# Fitting a nanobody to a helix of dihydroorotate dehydrogenase

A glutamine sits on a helix of the target, dihydroorotate dehydrogenase (quinone), with leucine, valine and isoleucine side chains close by. Its amide can both donate and accept hydrogen bonds, a polar feature in greasy surroundings.

Target sequence: MEKVKDFYTGYEGEPEIIFYFENFDGQKVQLKAWIGYFDSIMAAIQPTKNGWSGLSYYYHTDTGWFEETPWRIPDLGDALNNLQSVNKTELDQETLTVYQSIFELLHQVQLIDGEVWVEYY

Starting nanobody: QVQLVESGGALVQPGGSLRLSCAASGFTFDIQAYRWYRQAPGKEREWVATIVVDFGIIAYEDSVKGRFTISRDDARNTVYLQMNSLKPEDTAVYYCAKEDYGIDRPVDRDSWGQGTQVTVSS

All structures and binding effects here, however believable, are computed rather than measured. Numbering is sequential along each chain and follows no antibody scheme. Residues belong to the nanobody unless marked as the target's. Each design is compared with the template, the best design so far, which is initially the starting nanobody.

## Design 1

T50Y is predicted to be damaging. In the template, T50 of CDR2 only grazes target Q108 and I112. With tyrosine there, the nanobody cannot be placed reliably, perhaps because the ring needs more room than this position offers.

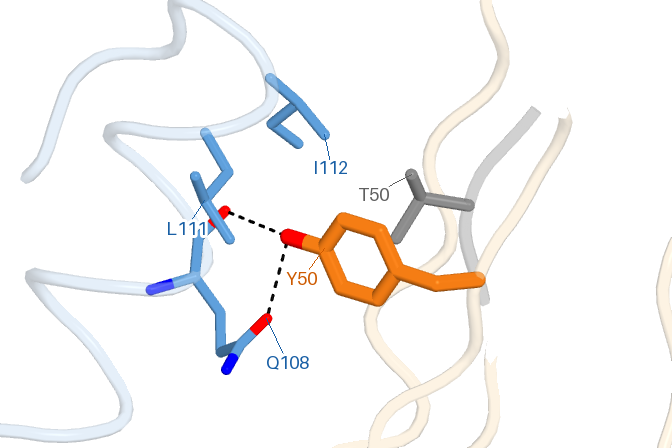
T50Y is shown beside target Q108, L111 and I112, with the old side chain gray, the new one orange and target residues blue. In every panel, a dashed line is a polar contact in that particular model; a bond that most other predictions lack is treated as absent in the text.

## Design 2

For A33L+I58P+E99D+I103L, the predicted effect is negative. The template's I58 donates or accepts a backbone hydrogen bond with target N23, while I103 in CDR3 rests against target K88, L96 and Q100. A33 and E99 make only light contact. No dependable complex emerges. Proline could distort the CDR2 backbone, but its effect is not isolated.

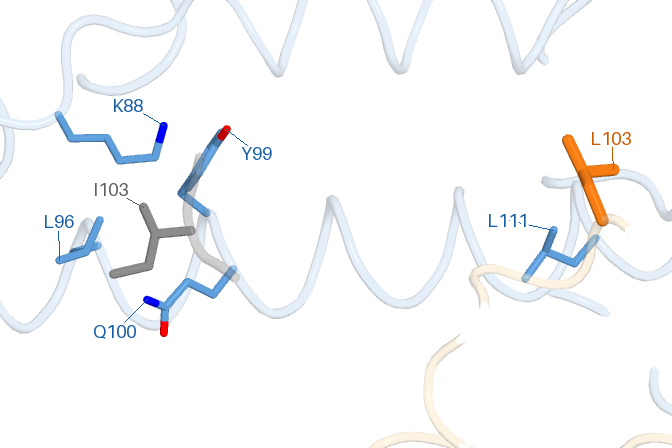
I103L is overlaid on the template's pose near target K88, L96 and Q100.

## Design 3

With V52T, predicted binding is greatly improved. Valine at this CDR2 position lies against target Q108. Threonine has nearly the same shape and keeps that contact, while its hydroxyl allows a hydrogen bond to the glutamine.

The nanobody also shifts. In CDR1, Q32 now meets target H107 and bonds to target Q108, and R35 bonds to the backbone of target L111. Hydrogen bonds from G56 to target N23 and from Y101 to target H107 disappear, as does the contact of I58 with target F24. The gain plausibly comes from giving the glutamine polar partners without adding bulk. This design becomes the template.

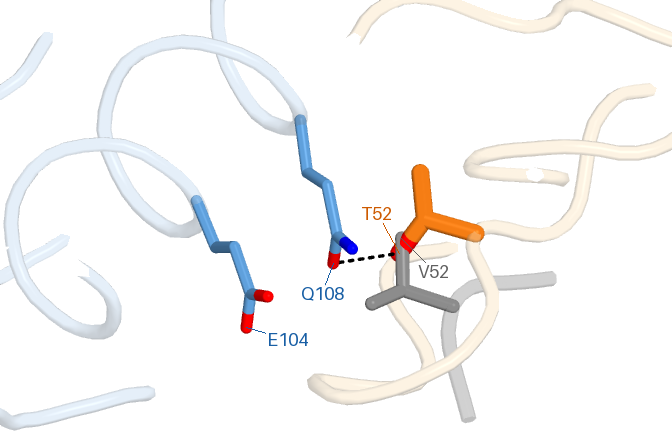
V52T is shown with target E104 and Q108.

## Design 4

Q32E+T52S+I57Q+E99L sharply reduces predicted binding, leaving no trustworthy pose. In the template, Q32 and T52 both bond to target Q108, E99 touches target L111, and I57 lies among target F21, Q108, V109 and I112. Putting a polar glutamine into that largely hydrophobic patch is one likely cost.

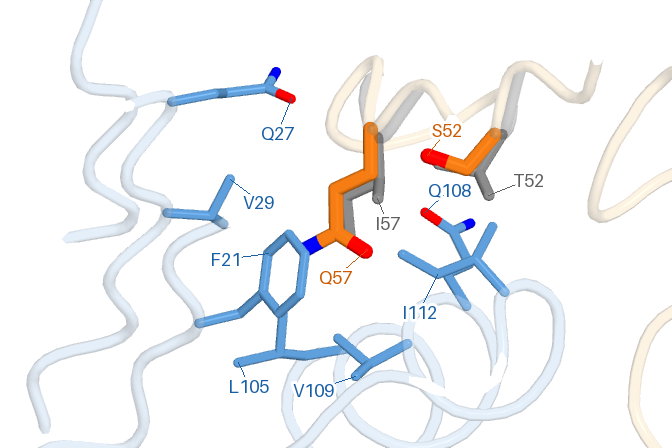
I57Q and T52S are laid onto the template's pose beside target F21, Q108, V109 and I112.

## Design 5

F55Y leaves predicted binding essentially unchanged. Either ring at this CDR2 position contacts target K5, V29, E104 and L105. Tyrosine gains a hydrogen bond to the backbone of target S101 and leans on target Q108, but the backbone bond to that glutamine is lost. The exchange appears even, and the template keeps F55.

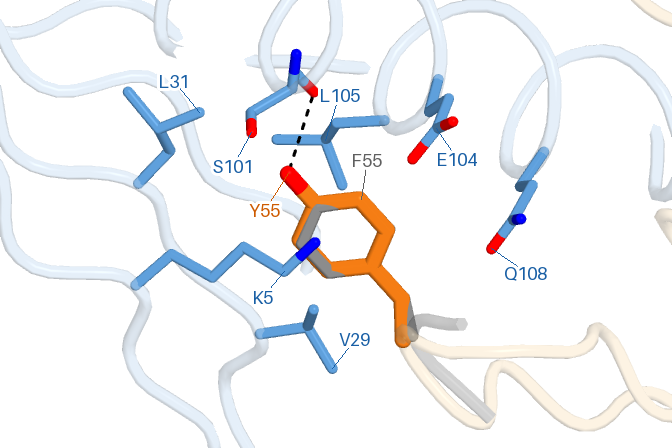
F55Y is shown among target K5, V29, S101, L105 and Q108.

## Design 6

The predicted effect of R35N+T50Q+G56N+Y101R is strongly negative. In the template, R35 bonds to target L111, T50 touches target I112, the G56 backbone bonds to target Q27, and Y101 lies against target H107. With all three loops altered and no reliable complex to inspect, the cause remains open.

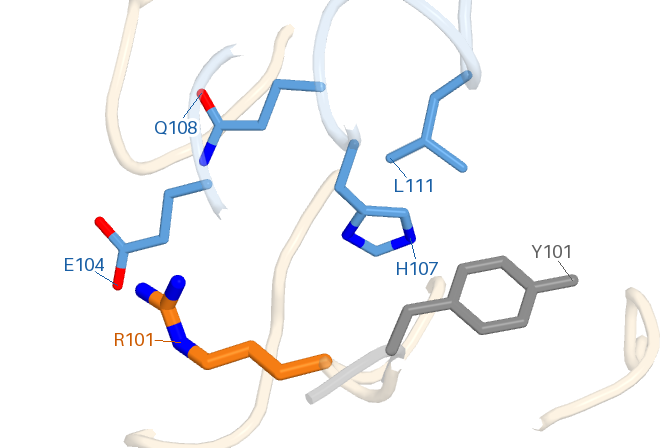
Y101R is superimposed on the template's pose near target E104, H107 and Q108.

## Design 7

D54G+F55Y+I57L+I103M is predicted to be advantageous. D54 sits close to target E104, another negative charge. Glycine removes that pairing and makes a backbone hydrogen bond to target Q108. Y55 now reaches target F21, L57 keeps the partners of isoleucine, and M103 gives up the contacts with target K88, Y99, Q100 and F103.

Nearby, A33 and T52 settle against target L111, Q32 switches to a backbone bond with target Q108, and G56 loses its bond to target Q27. Relief of charge repulsion is an attractive explanation, although D54G is never tested alone. All four replacements pass into the new template.

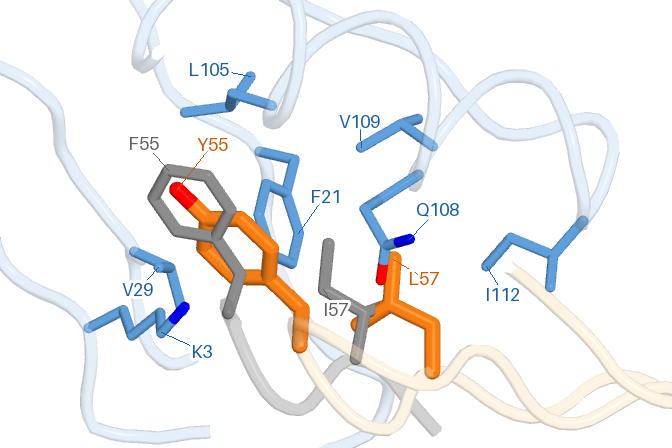
F55Y and I57L are shown with target F21, V29, L105, Q108 and I112.

## Design 8

Predicted binding falls steeply with V53S+Y55P+L57F+Y101N, and no convincing pose is found. The template's Y55 and L57 both cover target F21 and Q108, and Y101 touches target F103. Proline removes an aromatic ring and a backbone NH, and phenylalanine may crowd position 57, so either could contribute.

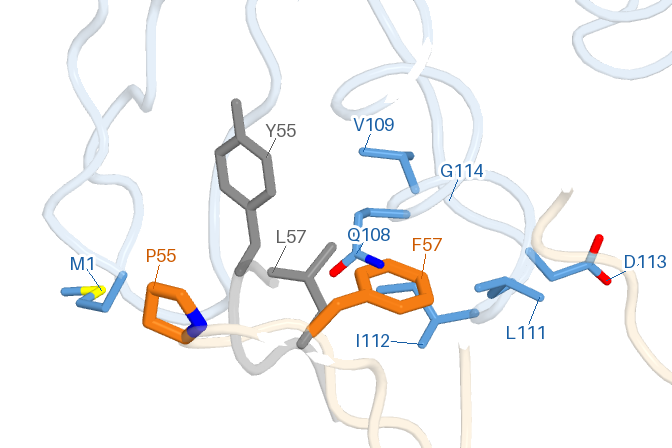
Y55P and L57F are overlaid on the template's pose with target Q108, V109, L111 and I112.

## Design 9

Y55S is predicted to be severely damaging. Tyrosine spans target F21, V29, E104, L105 and Q108, whereas the serine variant cannot be positioned with confidence. Both residues carry a hydroxyl, so this single replacement suggests that the ring's broad nonpolar surface is what matters.

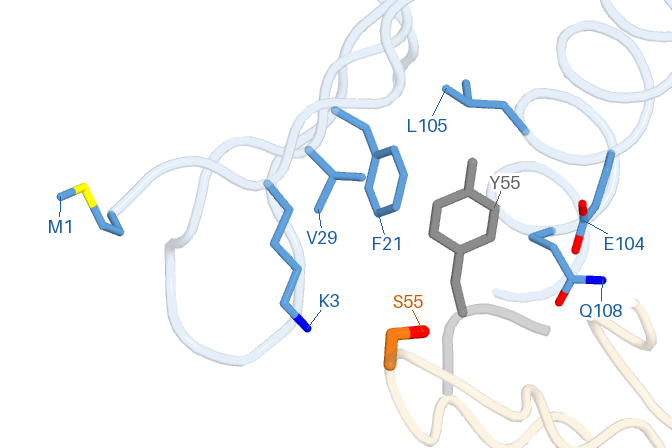
Y55S is shown beside target F21, V29, E104, L105 and Q108.

## Design 10

R105T is predicted to be tolerated, with no clear gain. Neither arginine nor threonine at this CDR3 position makes lasting contact with the target, which probably explains the indifference. The template stays as it is.

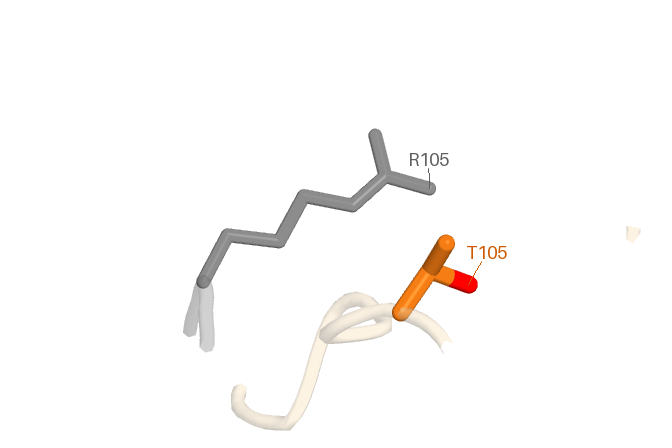
R105T is shown with the template laid onto the new pose and no target residue near enough to draw.

## Design 11

With R109Y, predicted binding is about the same. This CDR3 position also stays free of the target before and after, so the added ring apparently has nothing to cover. The replacement is not kept.

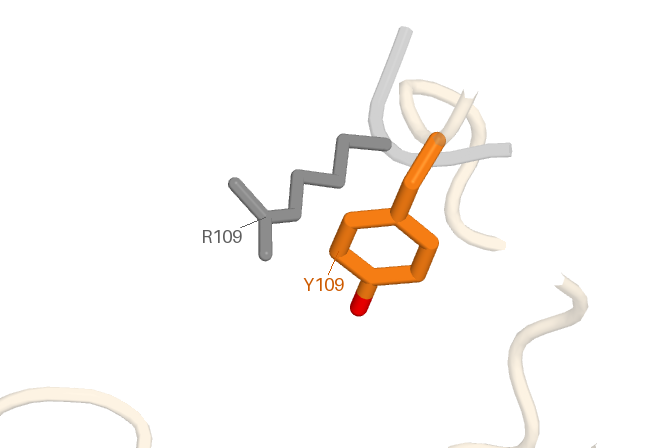
R109Y is shown with the template superimposed on the new pose and no target residue within drawing range.

## Design 12

R35F+V53L+Y55W+E99Q has a negative predicted effect. W55 spreads to target K5, Q30 and L31 but leaves target F21. L53 adds a backbone bond to target Q108, and Q99 still touches target L111. However, F35 cannot reproduce the arginine's bond to the backbone of target L111, and Q32 and A33 lose their hold on the helix. The new CDR2 contacts seem not to repay these losses.

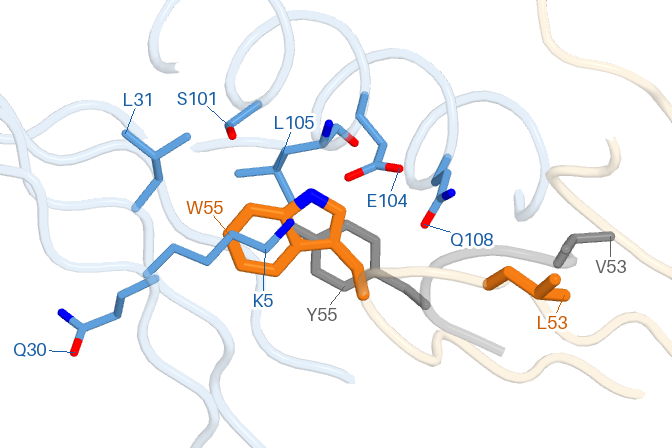
Y55W and V53L are shown with target K5, Q30, L31 and Q108.

## Design 13

For T52S+Y55F+I58L+Y101F, predicted binding is greatly reduced. S52 retains the hydrogen bond to target Q108 but loses threonine's close fit against target Q108 and L111. F55 no longer reaches target F21, L58 remains peripheral, and the ring at 101 moves from target F103 to H107. Threonine's methyl group may matter, though these modest contact changes do not fully explain so large a drop.

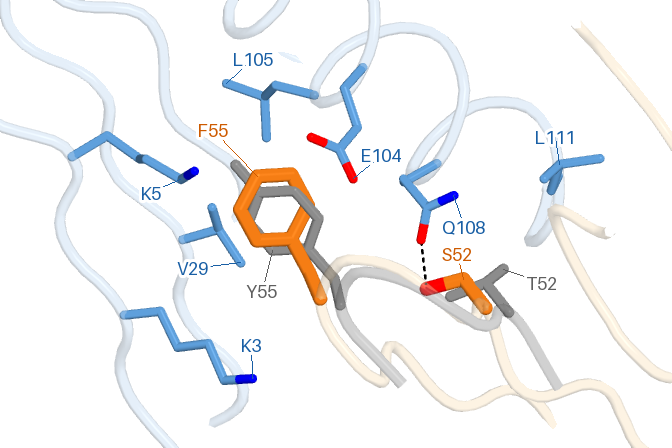
Y55F and T52S are shown near target V29, L105, Q108 and L111.

## Design 14

Y55D+G102S+P106G+R109Y reduces predicted binding. D55 forms salt bridges with target K3 and K5 and bonds to target Q108, but abandons target F21, V29, E104 and L105. Q32 and G54 lose their backbone bonds to target Q108, and A33 leaves target L111. The three new CDR3 residues make no lasting contact. Exposed salt bridges are probably poor compensation for buried hydrophobic surface.

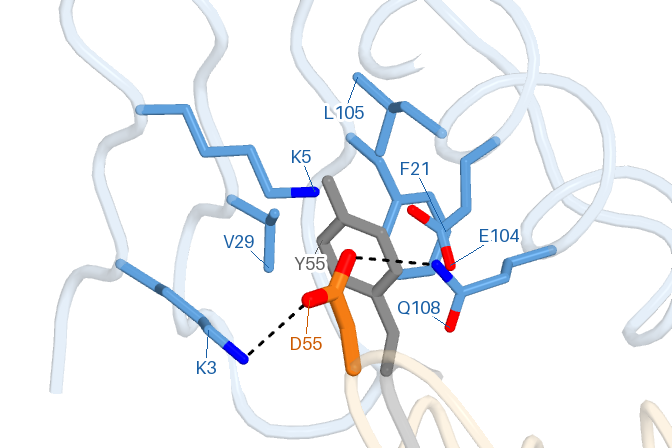
Y55D is shown among target K3, K5, F21, V29 and Q108.

## Design 15

The predicted effect of G102S+M103I+R105T+D108P is neutral. Isoleucine at 103 regains contact with target Y99, Q100 and F103, position 102 still just brushes target Q84, and the other two positions remain unengaged. Extra contact from this stretch of CDR3 seems to add little, and the template is retained.

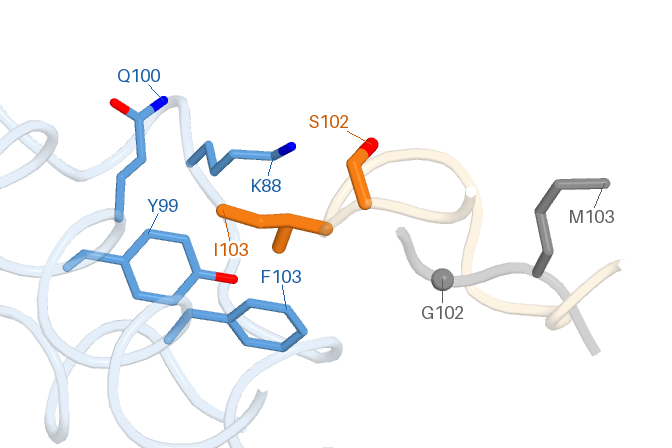
M103I and G102S are shown near target Y99, Q100 and F103, with the template laid onto the new pose.

## Design 16

Y55D alone is predicted to be damaging. Aspartate keeps contact with target V29 and Q108 and adds a backbone bond to target K3, but loses target F21, E104 and L105. I58 and framework K65 pick up target N23 and F24 respectively, while Q32 loses its bond to target Q108. The missing ring is again the likely cost. Nearby target lysines might explain why aspartate fares less badly than serine, although no salt bridge appears here.

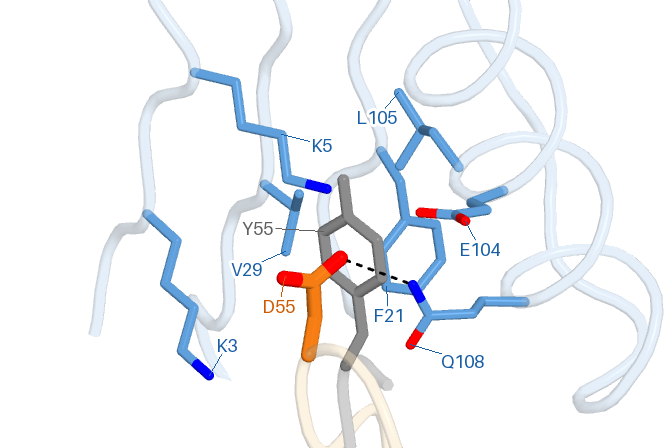
Y55D is shown with target K3, F21, V29, L105 and Q108.

## Design 17

F29G+Y55D+I58T+D110V has a strongly negative predicted effect and yields no credible complex. Of the original residues, only Y55 has substantial target contacts. The drop exceeds that of Y55D alone, so the others probably contribute indirectly, perhaps because F29 normally supports the fold of CDR1.

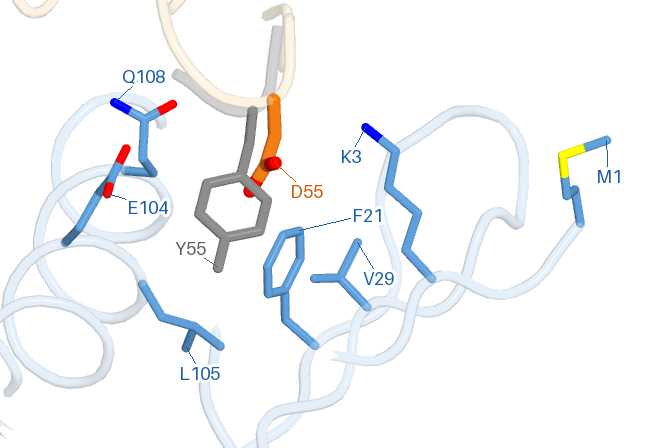
Y55D is shown beside target K3, F21, V29, E104 and Q108.

## What the target wants

The best design overall is design 7, which carries V52T+D54G+F55Y+I57L+I103M. Its predicted binding is greatly improved over the start, and its interface is modelled with moderate confidence.

Final sequence: QVQLVESGGALVQPGGSLRLSCAASGFTFDIQAYRWYRQAPGKEREWVATITVGYGLIAYEDSVKGRFTISRDDARNTVYLQMNSLKPEDTAVYYCAKEDYGMDRPVDRDSWGQGTQVTVSS

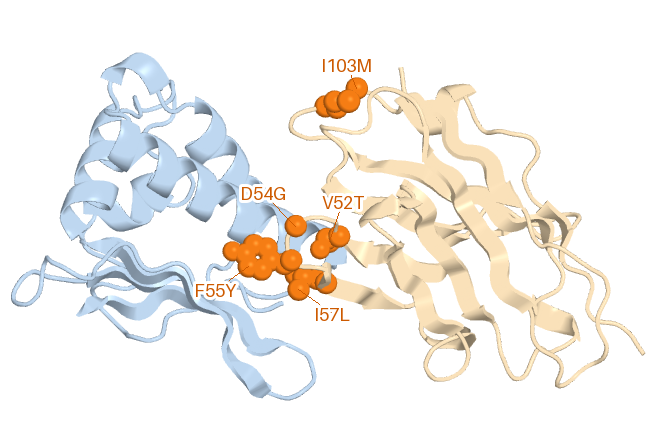
The final complex is shown with the target pale blue, the nanobody pale orange and side chains that differ from the start as orange spheres.

The predictions favor a binder that surrounds target Q108 with hydrogen bonds and covers the hydrophobic surface beside it, chiefly through CDR2. Threonine at 52 is the best supported choice, joined by backbone bonds from Q32, G54 and Y55. Position 55 favors tyrosine or phenylalanine over target V29 and L105, and position 57 suits leucine or isoleucine against target F21, V109 and I112.

Around this core, A33, R35 and E99 hold target L111, the small T50 and A59 meet target I112, and Y101 touches target F103. CDR3 positions 105 and 109 tolerate the replacements tried.

The predictions argue against a bulky ring at 50 and a small polar or acidic residue at 55. Less directly, from combined replacements, they also disfavor an acid at 54 near target E104, serine at 52, proline in CDR2, and changes that loosen CDR1 from the helix.